Student: What is the target?

Tutor: AcpXL, an acyl carrier protein from Pseudomonadota. The site is a strongly acidic stretch of loops and helix with one arginine in it.

Student: The target sequence is: MTEEDIRAVFINELVKIAPDLDAQDIGEDERLQDDLGLDSMDILNLVAALHKAFGVSIPEPDYPKIATTRLAVSYLQEMQA

The starting antibody Fv is: VH: QVQLQESGPGLVAPSQSLSITCTVSGFSRTVSGVNWVRQPPGKGLEWLGMILAKDKTRYNSALKSRLSISKDNSKSQVFLKMNSLHTDDTARYYCARGPDRILDYWGQGTTLTVSS VL: DIVLTQSPASLSASVGETVTITCRASGNIDSFLAWYQQKQGKSPQLLVYSASSLEDGVPSRFSGSGSGTQYSLKINSLQPEDFGSYYCQHYNSYPYTFGGGTKLEIK

Predicted starting complex, target first:
């Protein structure tokens, strides 16, 4: 998948978890918890959704590596290679 | 195009409460990420707070005991409430938003005068 | 809370001159800094975000620079429409804060 394809899928899964977000307003460097308002349960649900969408298992020690859209897209791109 | 418009009471007595509404229109499904900023006459800009997803909020540290921000996505509205008004709260109140924590869309502002 | 110290507080300049406004942060803000222009009686307008990125539609005579705690806005070849007030604002952490502003006047 291209970086843009990964980003589009990630944003879609994020909005499903928090439908209170507008996909067009999610910036690359907004922190999922501090800036977008996701809680720990939302992060768990997101990780499960990303596993279904990308086939990537994200262990808890790696959660800081998906803390923003930019970081998450980079992580997913690397893990699919 | 996203547009924001503030509406409020105009004139309020000291010790009373303020309620200002920000209405968001244009191509937007939610009002998460709306910020409130005020400007006293002849003075600078002061950030008041913002509403996030899941009704989470962030507030100005000095004012947070008097502030409450809430939203109604079905009406595309964000509400700023401020209790225990002082004459120092006289200002123009703006709502603003944008991606990546920046404020590239601003309303025209509404003036609040706190006077006996 | 991060305090932003803007200087100068006011500045007089002529059309065609180049001016620089500075914004100093009380702690590292990692280039999460925006610059706004406000003309008398109008809402603020975003000029620069991320310290140096120009907002769409902003003339290239505006430029932002800096990192860490030291930031600047430069306006080359001033035009009549550039006179007004300028504010820096950080968005690194909560609460956000604004600088005290710089009033740019003709002459």
């Amino acid at each position: 998948m291209t970086e843009e394809d990964i980003r589009a899928v990630f944003i879609n899964e994020l909005v499903k978890i928090a439908p209170d977000l507008d996909a067009q307003d999610i910036g690359e460097d907004e922190r999922l918890q501090d800036d977008l308002g996701l809680d720990s349960m939302d992060i768990l649900n997101l990780v499960a959704a990303l596993h279904k969408a990308f086939g990537v298992s994200i262990p808890e020690p790696d959660y800081p590596k998906i803390a923003t859209t930019r970081l998450a897209v980079s992580y997913l791109q690397e893990m699919q290679a | 195009q996203v547009q924001l418009q503030e509406s409020g009471p105009g004139l309020v007595a000291p010790s009373q409460s303020l309620s200002i509404t920000c209405t968001v229109s244009g191509f937007s499904r939610t009002v998460s990420g709306v910020n409130w900023v005020r400007q006293p006459p002849g003075k600078g800009l002061e950030w008041l707070g913002m509403i996030l997803a899941k009704d989470k909020t962030r507030y100005n540290s000095a004012l947070k005991s008097r502030l409450s921000i809430s939203k109604d996505n079905s009406k595309s509205q964000v509400f700023l409430k401020m209790n225990s008004l002082h004459t120092d709260d006289t200002a123009r109140y703006y709502c603003a938003r944008g991606p990546d924590r920046i404020l590239d869309y601003w309303g025209q502002g509404t003036t609040l005068t706190v006077s006996s | 809370d991060i305090v932003l110290t803007q200087s100068p507080a006011s500045l007089s300049a002529s059309v065609g001159e180049t001016v620089t406004i500075t914004c100093r942060a009380s702690g590292n803000i990692d280039s999460f800094l925006a610059w706004y222009q406000q003309k008398q009686g109008k809402s603020p307008q975003l000029l620069v975000y991320s310290a140096s990125s120009l907002e769409d539609g902003v003339p290239s005579r505006f430029s932002g620079s800096g990192s860490g705690t030291q930031y600047s806005l430069k306006i080359n070849s001033l035009q009549p429409e550039d006179f007004g007030s300028y504010y820096c604002q950080h968005y690194n952490s909560y609460p956000y804060t604004f600088g005290g502003g710089t009033k740019l006047e003709i002459k």

Tutor: H: and L: mark the binder's heavy and light chains, each numbered sequentially; unprefixed residues are the target's. All structures and binding effects here are computed, not measured. Each candidate is compared with the reference, the best design so far.

Student: Is complex formation favoured or disfavoured by histidine in place of H:Ser32 and lysine in place of H:Gly33, in CDR-H1?

Tutor: Favoured, the prediction says, so this becomes the reference. Glycine had no steady contact, whereas lysine forms salt bridges with Asp25 and Glu30 and hydrogen-bonds to Asp25's backbone. Histidine gives up serine's bond to the Asp20 backbone. The charge pairing plausibly helps, though neither mutation is tested alone.

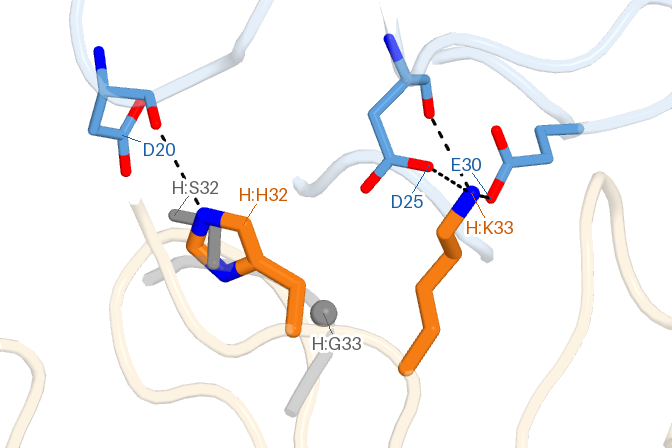
Histidine at H:32 and lysine at H:33 near Asp20, Asp25 and Glu30, with old side chains gray, new ones orange and target residues blue. These views use one predicted model apiece and draw its polar contacts as dashes; some don't hold up in repeat predictions, and the text doesn't count them.

Student: Is binding better with isoleucine in place of H:Leu52, in CDR-H2, and valine in place of L:Asn92, in CDR-L3?

Tutor: Predicted better, yes, and both carry forward. Isoleucine rests against Asp35 as leucine did, and valine keeps the backbone hydrogen bond to Arg31. H:Ala53 gains contact with Leu36, so the benefit may be indirect.

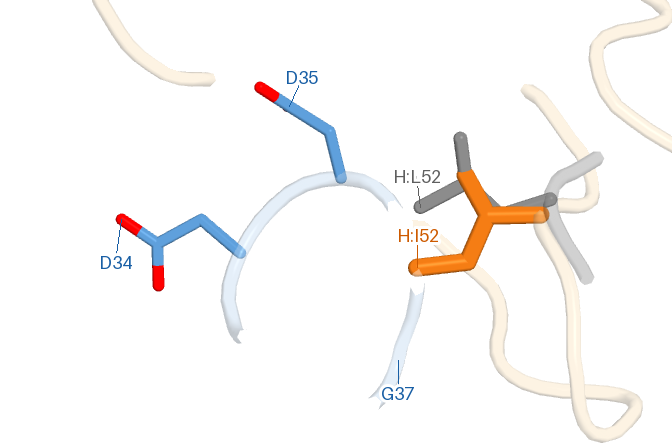
Isoleucine at H:52 with Asp34, Asp35 and Gly37.

Student: With arginine in place of L:Tyr94, is binding tightened or loosened?

Tutor: Loosened, by the look of the model. Tyrosine lay against Asp34 and Asp35, hydrogen-bonding to the latter. Arginine bonds to both but sits near the like-charged Arg31, while H:Arg58 loses its bond to Asp34 and H:Arg101 its salt bridge to Asp35. Positive charges probably crowd each other here.

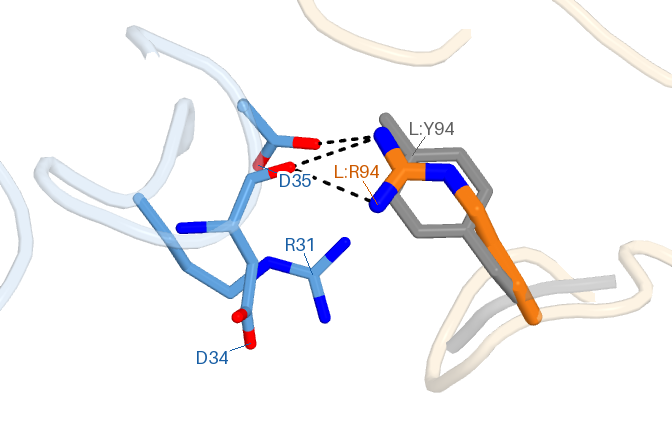
Arginine at L:94 with Arg31, Asp34 and Asp35.

Student: Do glycine in place of H:Ser28 and serine in place of H:Asp100 favour the complex?

Tutor: They strongly disfavour it in the prediction. H:Ser28 touched Asp22, and H:Asp100, in CDR-H3, hydrogen-bonded to the backbone of Glu28, Asp29 and Glu30. Serine may be too short for that job, but no reliable bound arrangement emerges, and either mutation could be responsible.

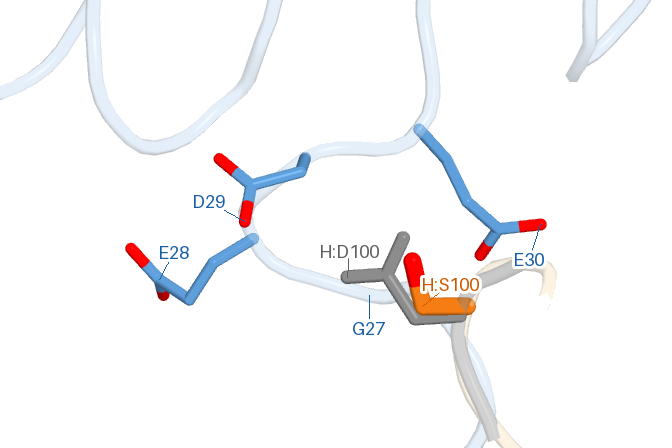
Serine at H:100, laid onto the reference's pose, with Gly27, Glu28, Asp29 and Glu30.

Student: Is binding better after valine in place of H:Ala53 and aspartate in place of L:Phe32?

Tutor: No, it's predicted to be worse. Valine adds Asp20 and Leu21 to alanine's contact with Leu36, but CDR-L1 loses the phenylalanine's contact with Asp29. An aspartate there may be repelled, masking anything valine offers.

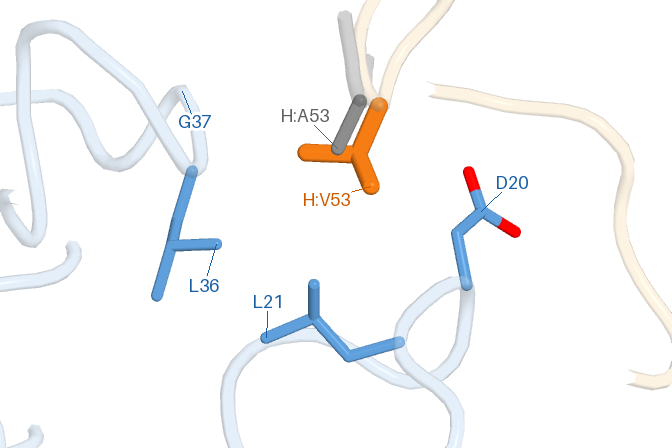
Valine at H:53 with Asp20, Leu21, Leu36 and Gly37.

Student: Do tryptophan in place of H:Arg29 and phenylalanine in place of H:Arg58 tighten or loosen it?

Tutor: They loosen it greatly, as modelled. The arginines hydrogen-bonded to the backbone of Pro19 and Asp34 respectively; the rings only graze Asp22 and Asp34. H:Lys56 also lets go of Gly37. Shedding two positive charges probably suits this acidic surface poorly.

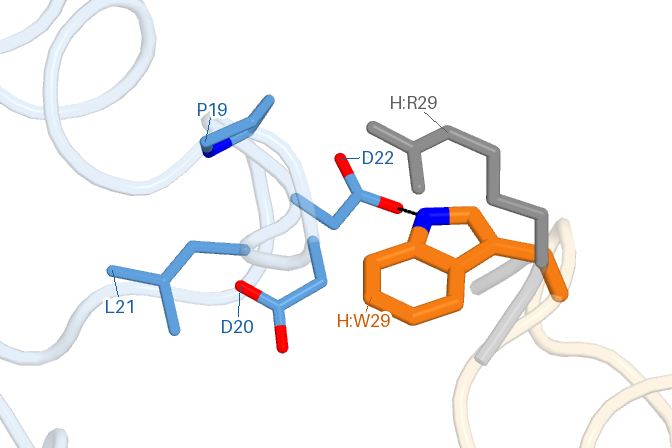
Tryptophan at H:29 with Pro19, Asp20, Leu21 and Asp22.

Student: Is the complex favoured by leucine back in place of H:Ile52?

Tutor: Disfavoured, computationally. Both touch Asp35, but H:Ala53 loses Leu36. This isolates isoleucine as useful, perhaps because branching near the backbone shapes the loop.

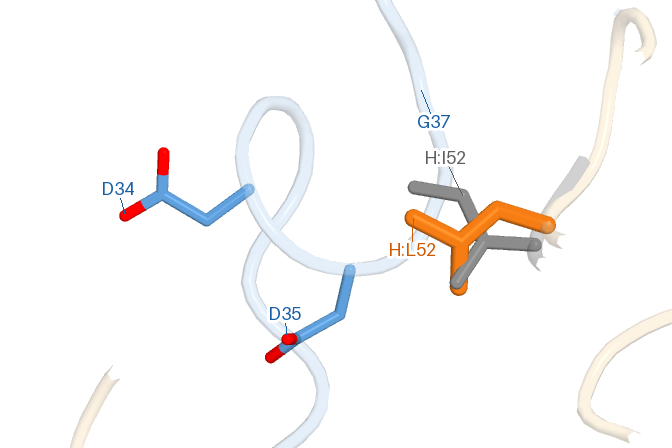
Leucine at H:52 with Asp34, Asp35 and Gly37.

Student: Is binding better with serine in place of H:Arg29 and asparagine in place of L:Ser93?

Tutor: No, worse is the expectation. Asparagine turns a faint contact with Arg31 into a hydrogen bond, but serine loses arginine's bond to the Pro19 backbone. The lost reach and charge may outweigh the gain.

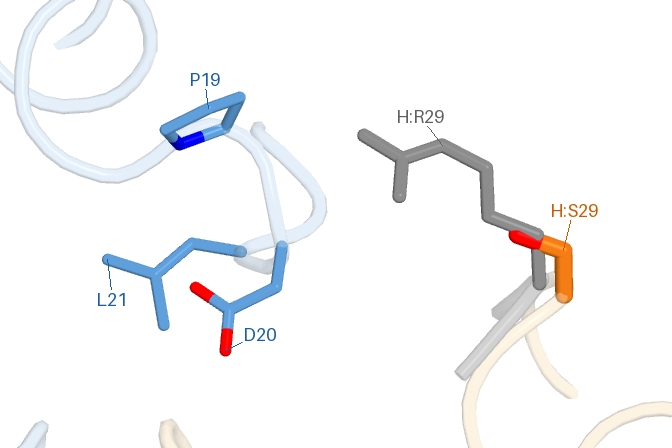
Serine at H:29 with Pro19, Asp20 and Leu21.

Student: With aspartate in place of L:Val92, is binding tightened or loosened?

Tutor: Tightened, going by the prediction, and this candidate becomes the reference. Both residues make the same backbone hydrogen bond to Arg31, so contacts don't explain it. Longer-range attraction to that arginine is one possibility.

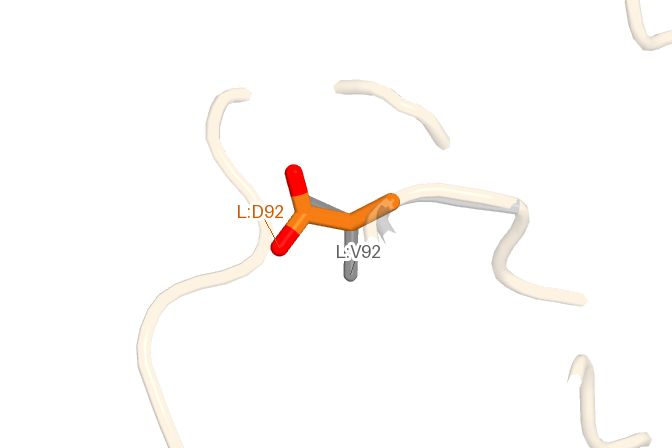
Aspartate at L:92, with no target residue close enough to be drawn.

Student: Is the complex favoured by arginine in place of H:Lys33 and tyrosine in place of H:Arg101?

Tutor: Heavily disfavoured, the model suggests, with no trustworthy placement on the target. H:Lys33 paired with Asp25 and Glu30; H:Arg101 paired with Asp35 and bonded to Asp29's backbone. Tyrosine cannot form a salt bridge, and arginine may not fit lysine's space, but their effects can't be separated.

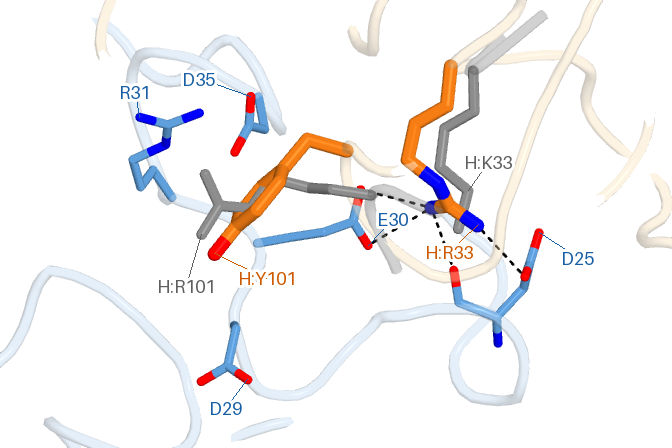
Arginine at H:33 and tyrosine at H:101 with Asp25, Asp29, Glu30, Arg31 and Asp35.

Student: Is binding better after tyrosine in place of H:Arg29 and alanine in place of L:Tyr91?

Tutor: No, it's computed to be worse. Arginine bonded to Leu21's backbone in this reference; tyrosine instead lies against Asp22, Gln24 and Asp25. L:91 only brushes Arg31 either way. Ring contact may be a poor substitute for charge, though the alanine could also cost something.

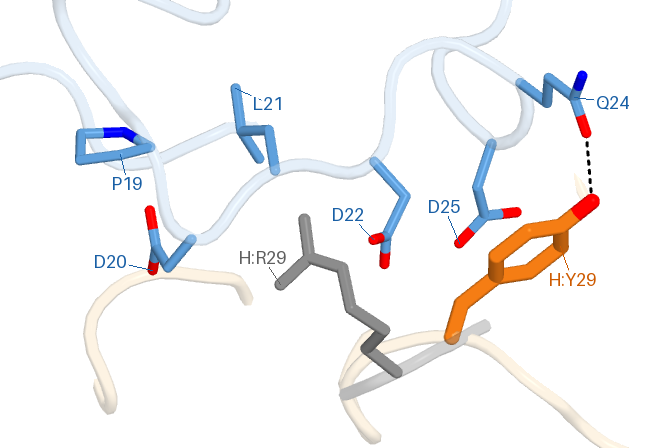
Tyrosine at H:29 with the target loop from Pro19 to Asp25.

Student: Do leucine in place of H:Phe27 and asparagine in place of H:Asp100 tighten or loosen it?

Tutor: They loosen it, as predicted. Asparagine keeps aspartate's backbone bonds and replaces the repulsion from Asp29 with a hydrogen bond. However, leucine loses phenylalanine's faint contact with Asp25, H:Ser28 slips off Asp22 and Asp25, and H:Arg29 releases Leu21. The trouble may therefore lie in CDR-H1.

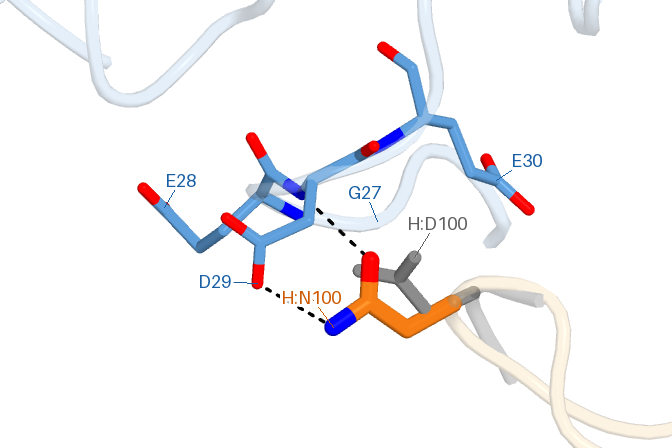
Asparagine at H:100 with Gly27, Glu28, Asp29 and Glu30.

Student: Is complex formation favoured by proline in place of H:Ile52 and asparagine in place of L:Tyr96?

Tutor: Disfavoured, in the model. Proline only skims Asp35, and asparagine loses tyrosine's slight contacts with Arg31 and Asp35. Although CDR-H1 gains hydrogen bonds, H:Ala53 loses Leu36, and H:Lys54 and H:Lys56 lose their bonds to Asp20 and Gly37. Proline may distort CDR-H2.

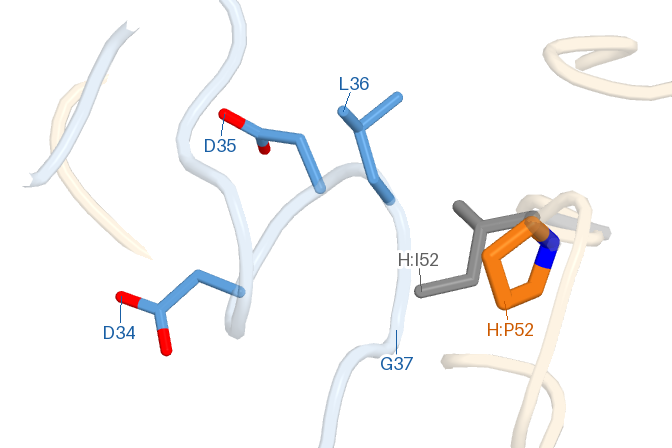
Proline at H:52 with Asp34, Asp35, Leu36 and Gly37.

Student: Is binding better with tyrosine in place of H:Lys54?

Tutor: Not better; it's predicted to be about unchanged, so the reference stays. Lysine's salt bridge with Asp42 gives way to packing and hydrogen bonds at Ala18 and Asp20. H:Ala53 loses Leu36 and L:Phe32 loses Asp29. Gains and losses seem to cancel.

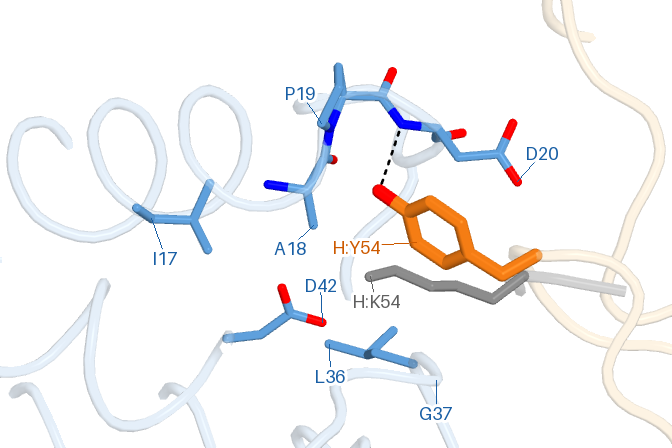
Tyrosine at H:54 with Ala18, Asp20, Gly37, Asp42 and their neighbours.

Student: With histidine in place of both H:Lys33 and L:Tyr94, is binding tightened or loosened?

Tutor: Greatly loosened, by the look of the prediction. Lysine's two salt bridges and tyrosine's bond to Asp35 dwindle to glancing contacts, even as L:Asp92 pairs with Arg31. Histidine is shorter than either and mostly uncharged, which probably explains the losses.

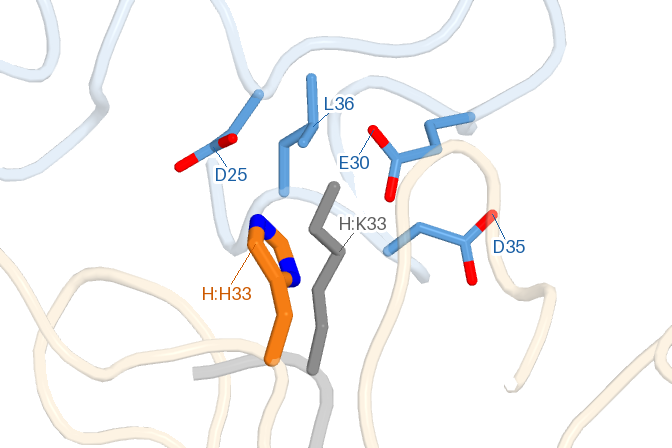
Histidine at H:33 with Asp25, Glu30, Asp35 and Leu36.

Student: In this reference, does leucine in place of H:Ile52 favour the complex?

Tutor: It's again predicted to disfavour it. The Asp35 contact persists, and this time L:Phe32 loses Asp29. The preference for isoleucine repeats, but the contacts offer no consistent reason.

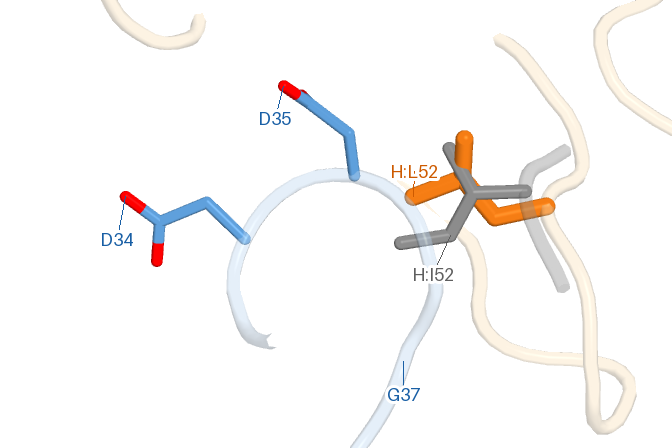
Leucine at H:52 beside Asp34, Asp35 and Gly37.

Student: Which design is best overall?

Tutor: The one with H:His32, H:Lys33, H:Ile52 and L:Asp92. It has a confidently modelled interface and is predicted to bind far better than the start.

Its sequence is: VH: QVQLQESGPGLVAPSQSLSITCTVSGFSRTVHKVNWVRQPPGKGLEWLGMIIAKDKTRYNSALKSRLSISKDNSKSQVFLKMNSLHTDDTARYYCARGPDRILDYWGQGTTLTVSS VL: DIVLTQSPASLSASVGETVTITCRASGNIDSFLAWYQQKQGKSPQLLVYSASSLEDGVPSRFSGSGSGTQYSLKINSLQPEDFGSYYCQHYDSYPYTFGGGTKLEIK

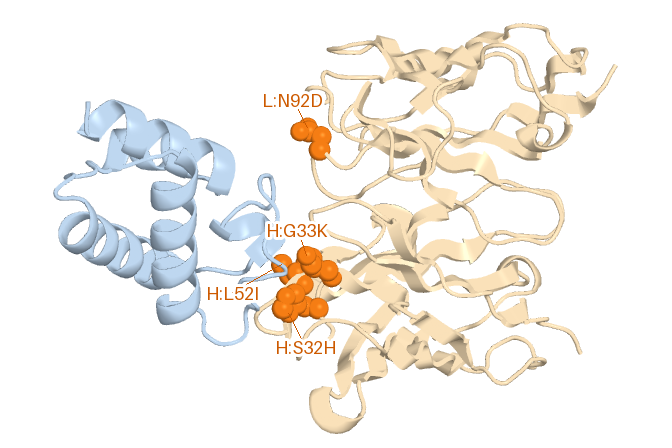
The whole final complex, target pale blue and binder pale orange, with side chains that differ from the start as orange spheres.

Student: So what does this target want from a binder?

Tutor: The predictions favour well-placed positive charges: H:Lys33 between Asp25 and Glu30, H:Arg97 at Asp25 and H:Arg101 at Asp35. They also favour bonds to the target's backbone, from arginines at H:29 and H:58 and from H:Asp100, although much of this evidence comes from paired mutations.

Single mutations support isoleucine over leucine at H:52, aspartate over valine at L:92 and tyrosine over arginine at L:94, while H:54 accepts lysine or tyrosine. The predictions argue against crowding more positive charge near Arg31, trading the arginines or H:Lys33 for rings, and assuming that extra contacts mean tighter binding.